The binder covers a broad, mixed surface of a Paenibacillus cysteine dioxygenase: a pocket rich in basic residues and histidines, an exposed loop, and largely hydrophobic helical patches on either side. All structures and binding outcomes here are computer predictions, not measurements.

The target sequence is: MSWNSFVNELERNVDWNDKSYRDSRAVEQILYEFGRQPEIIRERCETILLNNELLEEYEPHMNYPRITMDKFMLYMHPEDLFRIRIHRFKHKKLNGETTAKVHSHKWLYSTLILKGAYRDKSYRILNVNEQEKKAELSLVGDRVLSEGDTYSGMLDIAHQTINESVDEHCLTLFIRGKAMFPNARIYQPESGTFYPTYGARQQLRVGLEHISRLQVDFH

The starting minibinder, 65 residues long, is: MIDEFKMVFTKNGKEVVLEFIVDEDEEEAYSVYKEAVEIMSKLGFDVKYPALSASEYNRELLKEL

In silico complex, binder last:
């Protein structure tokens, strides 16, 4: 079994345009079968490491400072039908605090736990008011996922993910489909509101303006 | 997965933190990081927890697999 056959199965057997994600179980099964063969994943990582063009292509998606999670790009489909990544959820000794923000995604996705574990709390999103930026959340799951477990993200589900280990990372094999919305959303349960994610460049400009206005003695 | 982009800069024992939530498909974060480091360096700050290169990240992943 090869990396190319893994990618081909995902491409041939999945309708990445289906908003209901009816193929989610097939994706989870493909992930499970390939995730039992860590040497194939390791071989792909080595191929990327030895290929400067792939490193340069993938670097913008993974190479910036994070506290809670690292993101390793393994594949980007030429028509952007799907992307394959490894996610590393850092343990508490390195992270200090794990983010627990409740969020929804702009694409469909599936994941397999390769190593370690995390806790996932999931909520159905109900009664969305786009003008007022309001939505109701109804808890539908609270479980720990561990090695060999799979999960598929639906567009009407928000969740929060926490690696509760003090000294073990959690590694996942992750696949996301096409973006179906411009942004992910962050939910604030206390007020029943949500807001979209924003780009890094706009946020940097605002942050630097804030610093320039502060009367701070750094001299 | 929500991606928290965090930079910590130090000067004279004091810290300045820039932290924000970015889109999970963010493509400008590394160039933004490099720009921030350059600006803050001209103001006399050092970066704490500098980003690794893509090559260094991939080597870390191989050790975990």
């Amino acid at each position: 079994m090869s990396w190319n056959s893994f990618v081909n199965e995902l491409e041939r057997n999945v309708d990445w345009n289906d908003k209901s994600y009816r193929d989610s179980r097939a994706v989870e099964q493909i992930l499970y079968e390939f995730g039992r063969q860590p040497e194939i994943i390791r071989e792909r990582c080595e191929t990327i490491l030895l290929n400067n063009e792939l490193l340069e292509e993938y670097e913008p998606h993974m190479n910036y400072p994070r506290i809670t999670m690292d993101k390793f790009m393994l594949y980007m489909h030429p028509e952007d039908l799907f992307r394959i990544r490894i996610h590393r959820f850092k343990h508490k000794k390195l992270n200090g605090e794990t983010t627990a923000k409740v969020h929804s995604h702009k694409w469909l996705y599936s994941t397999l736990i390769l190593k370690g574990a995390y806790r996932d709390k999931s909520y159905r999103i109900l009664n969305v008011n786009e003008q007022e930026k309001k939505a109701e959340l109804s808890l539908v799951g609270d479980r720990v996922l561990s090695e060999g477990d799979t999960y598929s993200g639906m567009l009407d589900i928000a969740h929060q993910t926490i690696n509760e280990s003090v000294d073990e990372h959690c590694l996942t094999l992750f696949i996301r489909g096409k973006a179906m919305f411009p942004n992910a959303r962050i939910y604030q349960p206390e007020s029943g509101t949500f807001y979209p994610t924003y780009g890094a460049r706009q946020q940097l400009r605002v942050g630097l303006e804030h610093i320039s206005r502060l009367q701070v003695d750094f001299h | 997965m929500i991606d928290e982009f965090k930079m910590v800069f130090t000067k004279n024992g004091k810290e300045v933190v820039l932290e924000f939530i970015v889109d999970e498909d963010e493509e400008e974060a590394y160039s933004v990081y490099k720009e921030a480091v350059e600006i803050m360096s001209k103001l006399g700050f050092d970066v704490k927890y500098p980003a690794l290169s893509a090559s260094e990240y991939n080597r870390e992943l191989l050790k975990e697999l």

The binder's two strands lie along the target, the acidic loop after them reaches into the basic pocket, and two helices cover the flanks. Each design is made from the incumbent, the best so far, and compared with it. Swaps are always in the binder.

I21V/R59E leaves predicted binding about the same. The shorter valine still touches the target's K101 and I186, though the backbone hydrogen bond to its Q203 goes. Glutamate rests against the target's L49 as arginine did, suggesting that charge matters little there. The starting design remains the incumbent.

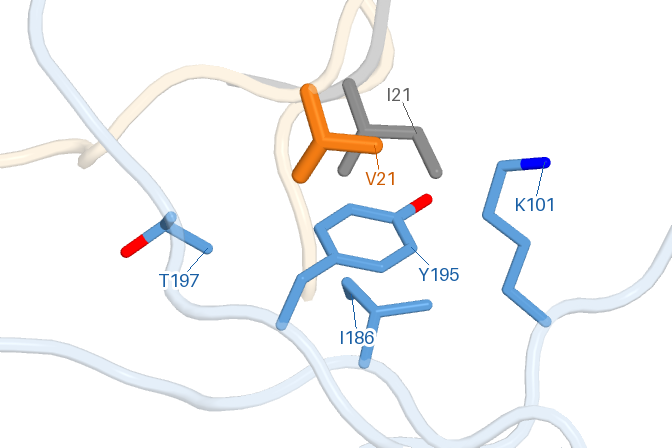
I21V beside the target's K101 and I186, with the old side chain gray, the new one orange and target residues blue. Here and below, any dashes link polar atoms that lie close in one sampled model; the text follows the consensus of the predictions, so the two can differ.

M1H is neither favored nor disfavored by the calculation. Histidine keeps methionine's contacts with the target's M69 and H87, trades F89 and T161 for Y109 and F174, and moves a backbone hydrogen bond from H103 to H105. The pocket seems to accept either residue, and methionine stays.

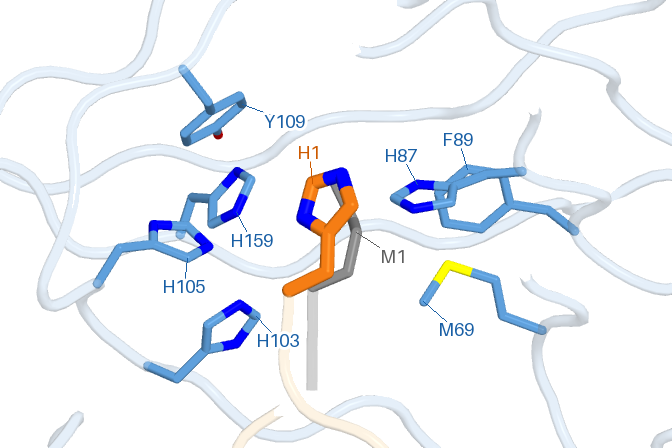
M1H among the target's M69, H87, F89, H103, H105 and Y109.

V22T/A36G/S55A is predicted to bind more tightly. Threonine, about valine's size, preserves the strand's contact with the target's A200 and adds a hydrogen bond to the backbone of its Y198. In the helices, alanine settles against the target's L55, which serine only grazed, while glycine gives up most of the contact with its L204. The first two are plausible gains, though neither is isolated. All three swaps are carried forward.

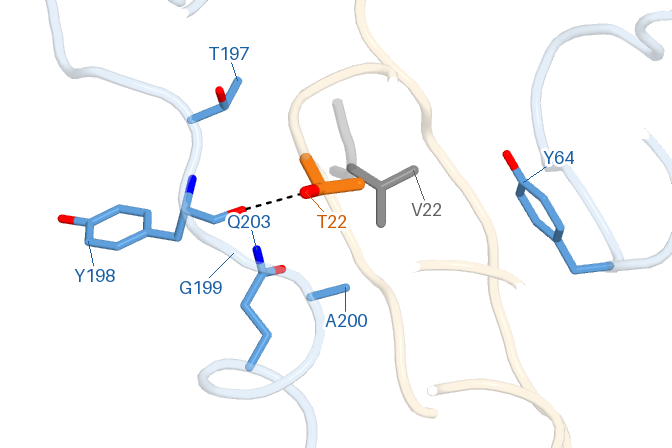
V22T beside the target's Y198, G199 and A200.

E26Y/R59P is predicted to bind much more weakly. The binder's E26 forms salt bridges with the target's R83 and R85; tyrosine instead lies by its Y198 and G199 and hydrogen bonds to N183. Proline still touches the target's L49, but it lacks an amide hydrogen and may distort the second helix. Either swap could be responsible, and both are dropped.

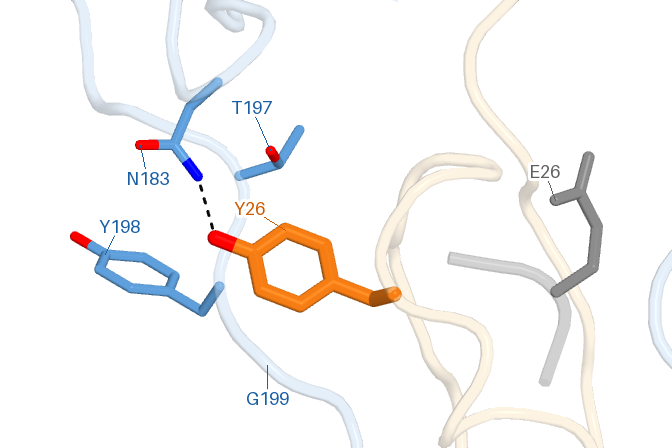
E26Y near the target's N183, Y198 and G199, with the old binder overlaid on the new pose.

The calculation disfavors E4D/E26L/L43F. Aspartate keeps the backbone pairing with the target's I67 and adds a salt bridge to its K101, and phenylalanine makes fuller contact with its Q215. Leucine forgoes the arginine salt bridges and only brushes the target's P60. With gains and losses mixed, the contacts single out no cause, and the incumbent stands.

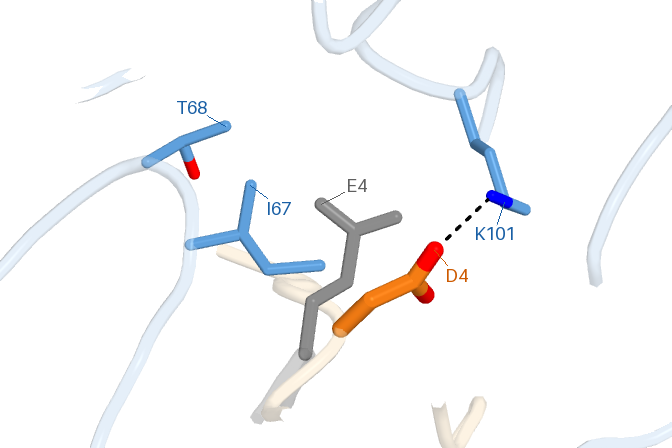
E4D beside the target's I67, T68 and K101.

E27S makes no appreciable difference to predicted binding. In the incumbent this loop glutamate merely grazes the target's H61, and serine finds no lasting partner, so there seems little to lose. The swap is not kept.

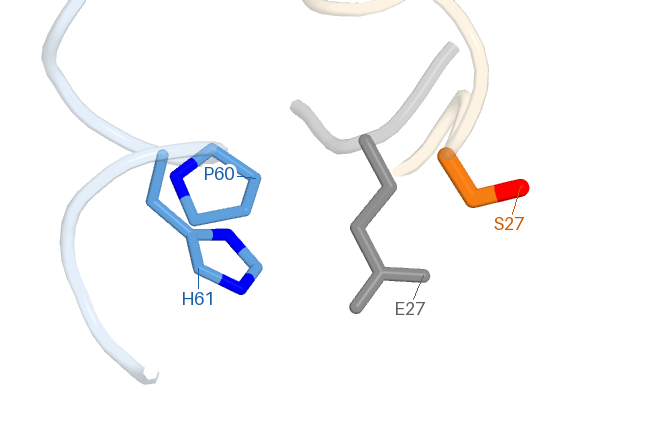
E27S near the target's P60 and H61.

L18K is predicted to weaken binding. Lysine reaches from the second strand to the target's G207 and I211, as leucine does, but brings a charge to a nonpolar helical face, where shedding its water is probably costly. The binder's K6 also loses its backbone pairing with the target's P65. Leucine stays.

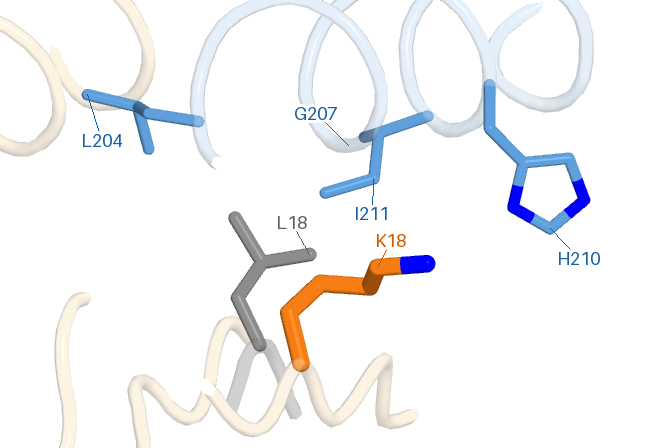
L18K by the target's L204, G207, H210 and I211.

With I21N/V32L, the design is predicted to bind far more weakly. Asparagine retains the backbone hydrogen bond to the target's Q203 but loses the nonpolar contact with its I186. Leucine touches the same target residues as valine, A200, R201 and L204, so its extra bulk may crowd a snug site under the first helix. The effects cannot be separated, and neither swap survives.

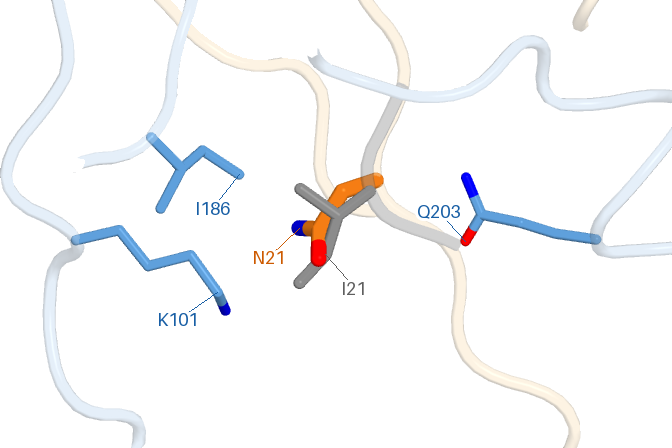
I21N near the target's K101, I186 and Q203.

E24M/E26F is strongly disfavored by the calculation. Methionine abandons the salt bridges to the target's K71 and R85 for a contact with its A200. Phenylalanine touches the target's H61, M62, N63, K71 and R85, but cannot replace glutamate's charge pairing. Removing both acids probably leaves the basic pocket poorly compensated, and the incumbent holds.

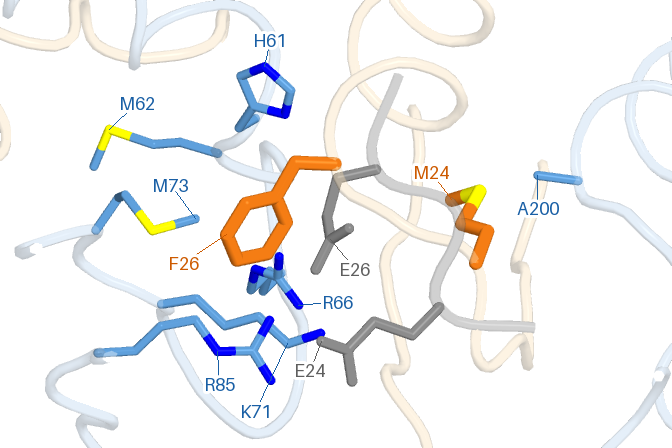
E24M and E26F with the target's H61, M62, K71, R85 and A200.

E28R/A29Q/L65V is predicted to weaken binding sharply. The binder's E28 sits against the target's A200 and hydrogen bonds to the backbone of its R201, whereas arginine makes no stable contact, perhaps repelled by the nearby positive charge. Glutamine adds a hydrogen bond to the target's Y64, and valine keeps leucine's contacts with its I41 and R42. Position 28 is the likeliest cause, though it is not tested alone. All three are discarded.

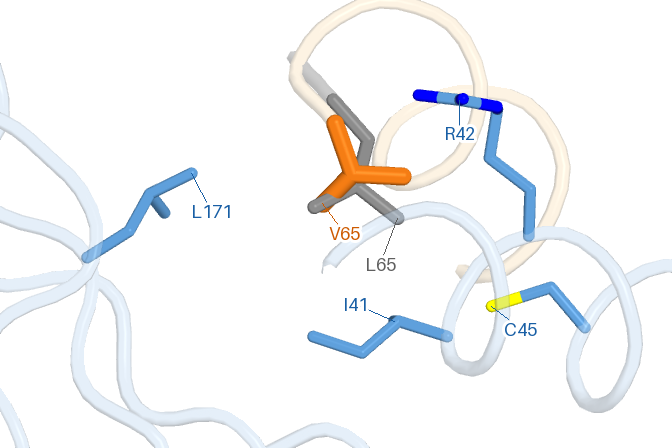
L65V beside the target's I41, R42, C45 and L171.

Y57Q is predicted to strengthen binding. Glutamine, in the second helix, preserves tyrosine's contacts with the target's M62 and F72 and adds a hydrogen bond to the M62 backbone. A flexible amide apparently suits this spot, where nonpolar side chains adjoin an available backbone group. The gain belongs to this one swap, and the design becomes the incumbent.

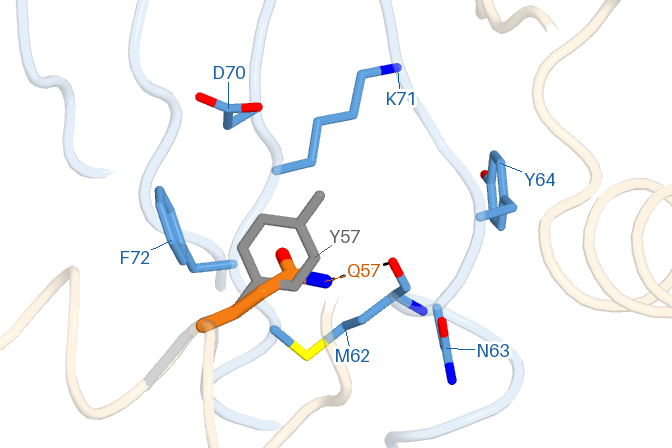
Y57Q beside the target's M62, N63 and F72.

A51I is predicted to bind more weakly. Alanine, in the loop between the helices, nestles against the target's N63, Y64 and P65, while isoleucine reaches only N63. The larger, branched side chain probably holds the two loops apart, so alanine is retained.

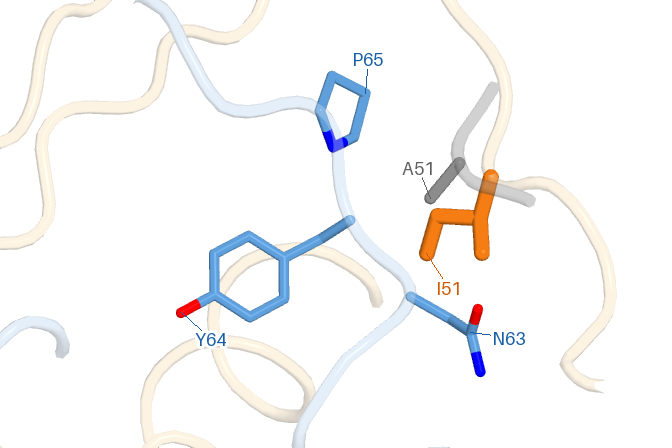
A51I against the target's N63, Y64 and P65.

E60Q/L61F is disfavored by the calculation. Glutamine turns a salt bridge with the target's R88 into a hydrogen bond. Phenylalanine keeps leucine's contacts with the target's C45, F72 and I86 and extends to I41 and L171. Touching more need not mean fitting better, and the ring may overfill the site, but the contacts do not settle it. The incumbent is unchanged.

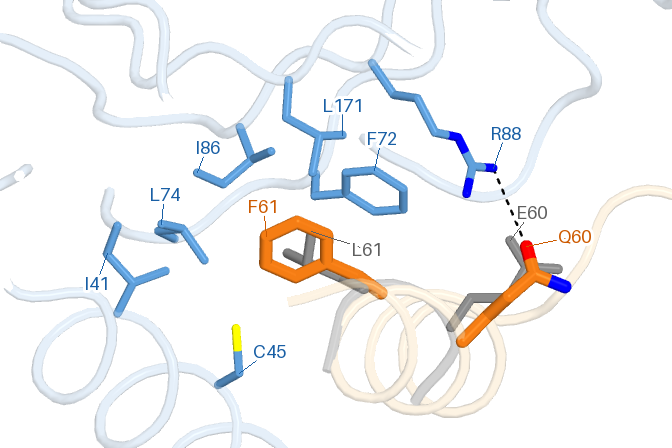
L61F and E60Q with the target's I41, C45, F72, I86, R88 and L171.

For K6N/I21M/E24G, the prediction is weaker binding. Asparagine loses the first strand's backbone pairing with the target's P65, while methionine gains contact with its K101 and I186. Glycine surrenders the salt bridges to the target's K71 and R85 and most of the contact with W107. This again suggests that position 24 needs its acid, although the lost pairing may contribute. None of the three is kept.

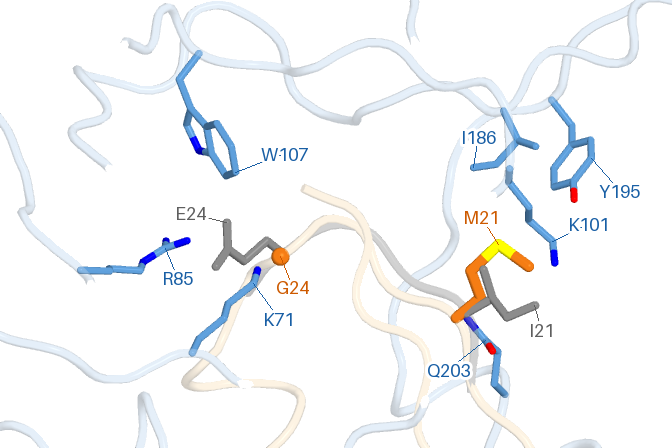
I21M and E24G near the target's K71, R85, K101, W107 and I186.

E26L/E60I is predicted to bind more tightly. Leucine gives up the salt bridges to the target's R83 and R85, lying loosely by its Y198 and G199, and isoleucine gives up the one to R88. These contacts do not explain the gain, though the binder's T22 picks up a hydrogen bond to the target's A200 backbone. Neither acid appears essential, so losing them may not be what hurt earlier designs. Both swaps enter the incumbent.

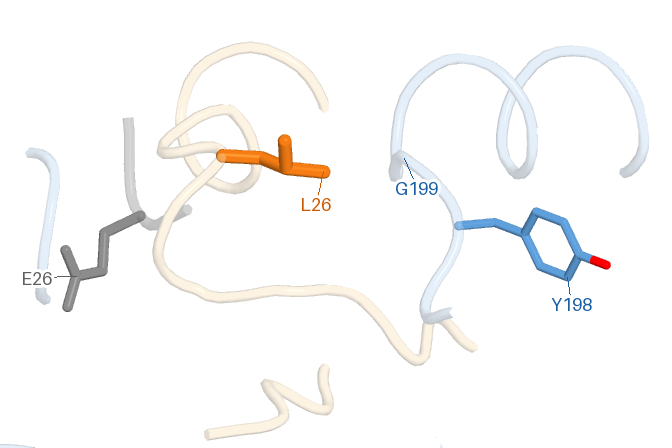
E26L near the target's Y198 and G199, with the old binder overlaid on the new pose.

F5D/D25Y/E28Y is predicted to bind far more weakly. Aspartate loses phenylalanine's nonpolar contacts with the target's Y64 and A200. Tyrosine at 25 forfeits the salt bridge to the target's R176 and the hydrogen bond to its W107, and tyrosine at 28 loses the hydrogen bonds to its A200 and R201 backbone. Several likely anchors go at once, so none can take the blame alone. The incumbent stays.

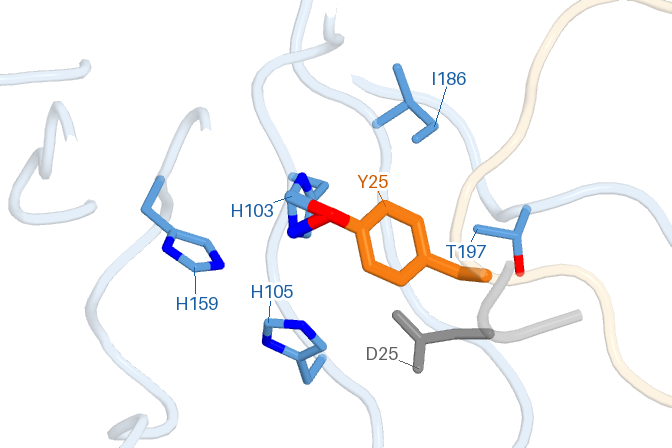
D25Y with the target's H103, H105, I186 and T197, the old binder overlaid on the new pose.

The best design overall carries V22T/E26L/A36G/S55A/Y57Q/E60I. It has a confidently modelled interface and is predicted to bind much more tightly than the start.

Its sequence is: MIDEFKMVFTKNGKEVVLEFITDEDLEEAYSVYKEGVEIMSKLGFDVKYPALSAAEQNRILLKEL

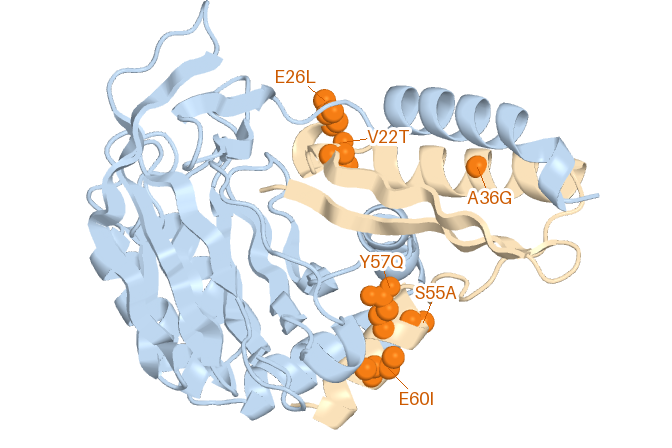
The final complex, with the target pale blue, the binder pale orange and side chains that differ from the start as orange spheres.

For this target, the predictions favor binder acids at 24 and 25, facing the target's K71, R85 and R176, and glutamate at 28 against the backbone around its R201. They favor nonpolar side chains on the flanks: the binder's F5 by the target's Y64, L18 on its I211, V32 by its L204, and L61 against its C45, F72 and I86. Polar groups seem most useful where they reach target backbone, as the binder's Q57 and T22 do. Binder positions 1 and 27 tolerate the swaps tried, and 26 and 60 can do without their salt bridges.

The calculation argues most directly against charge at binder position 18 and bulk at 51. Less certainly, because these swaps come in combinations, it disfavors larger residues at 32 and 61, aromatics at 26, proline in the second helix, and removal of the acids at 24, 25 and 28.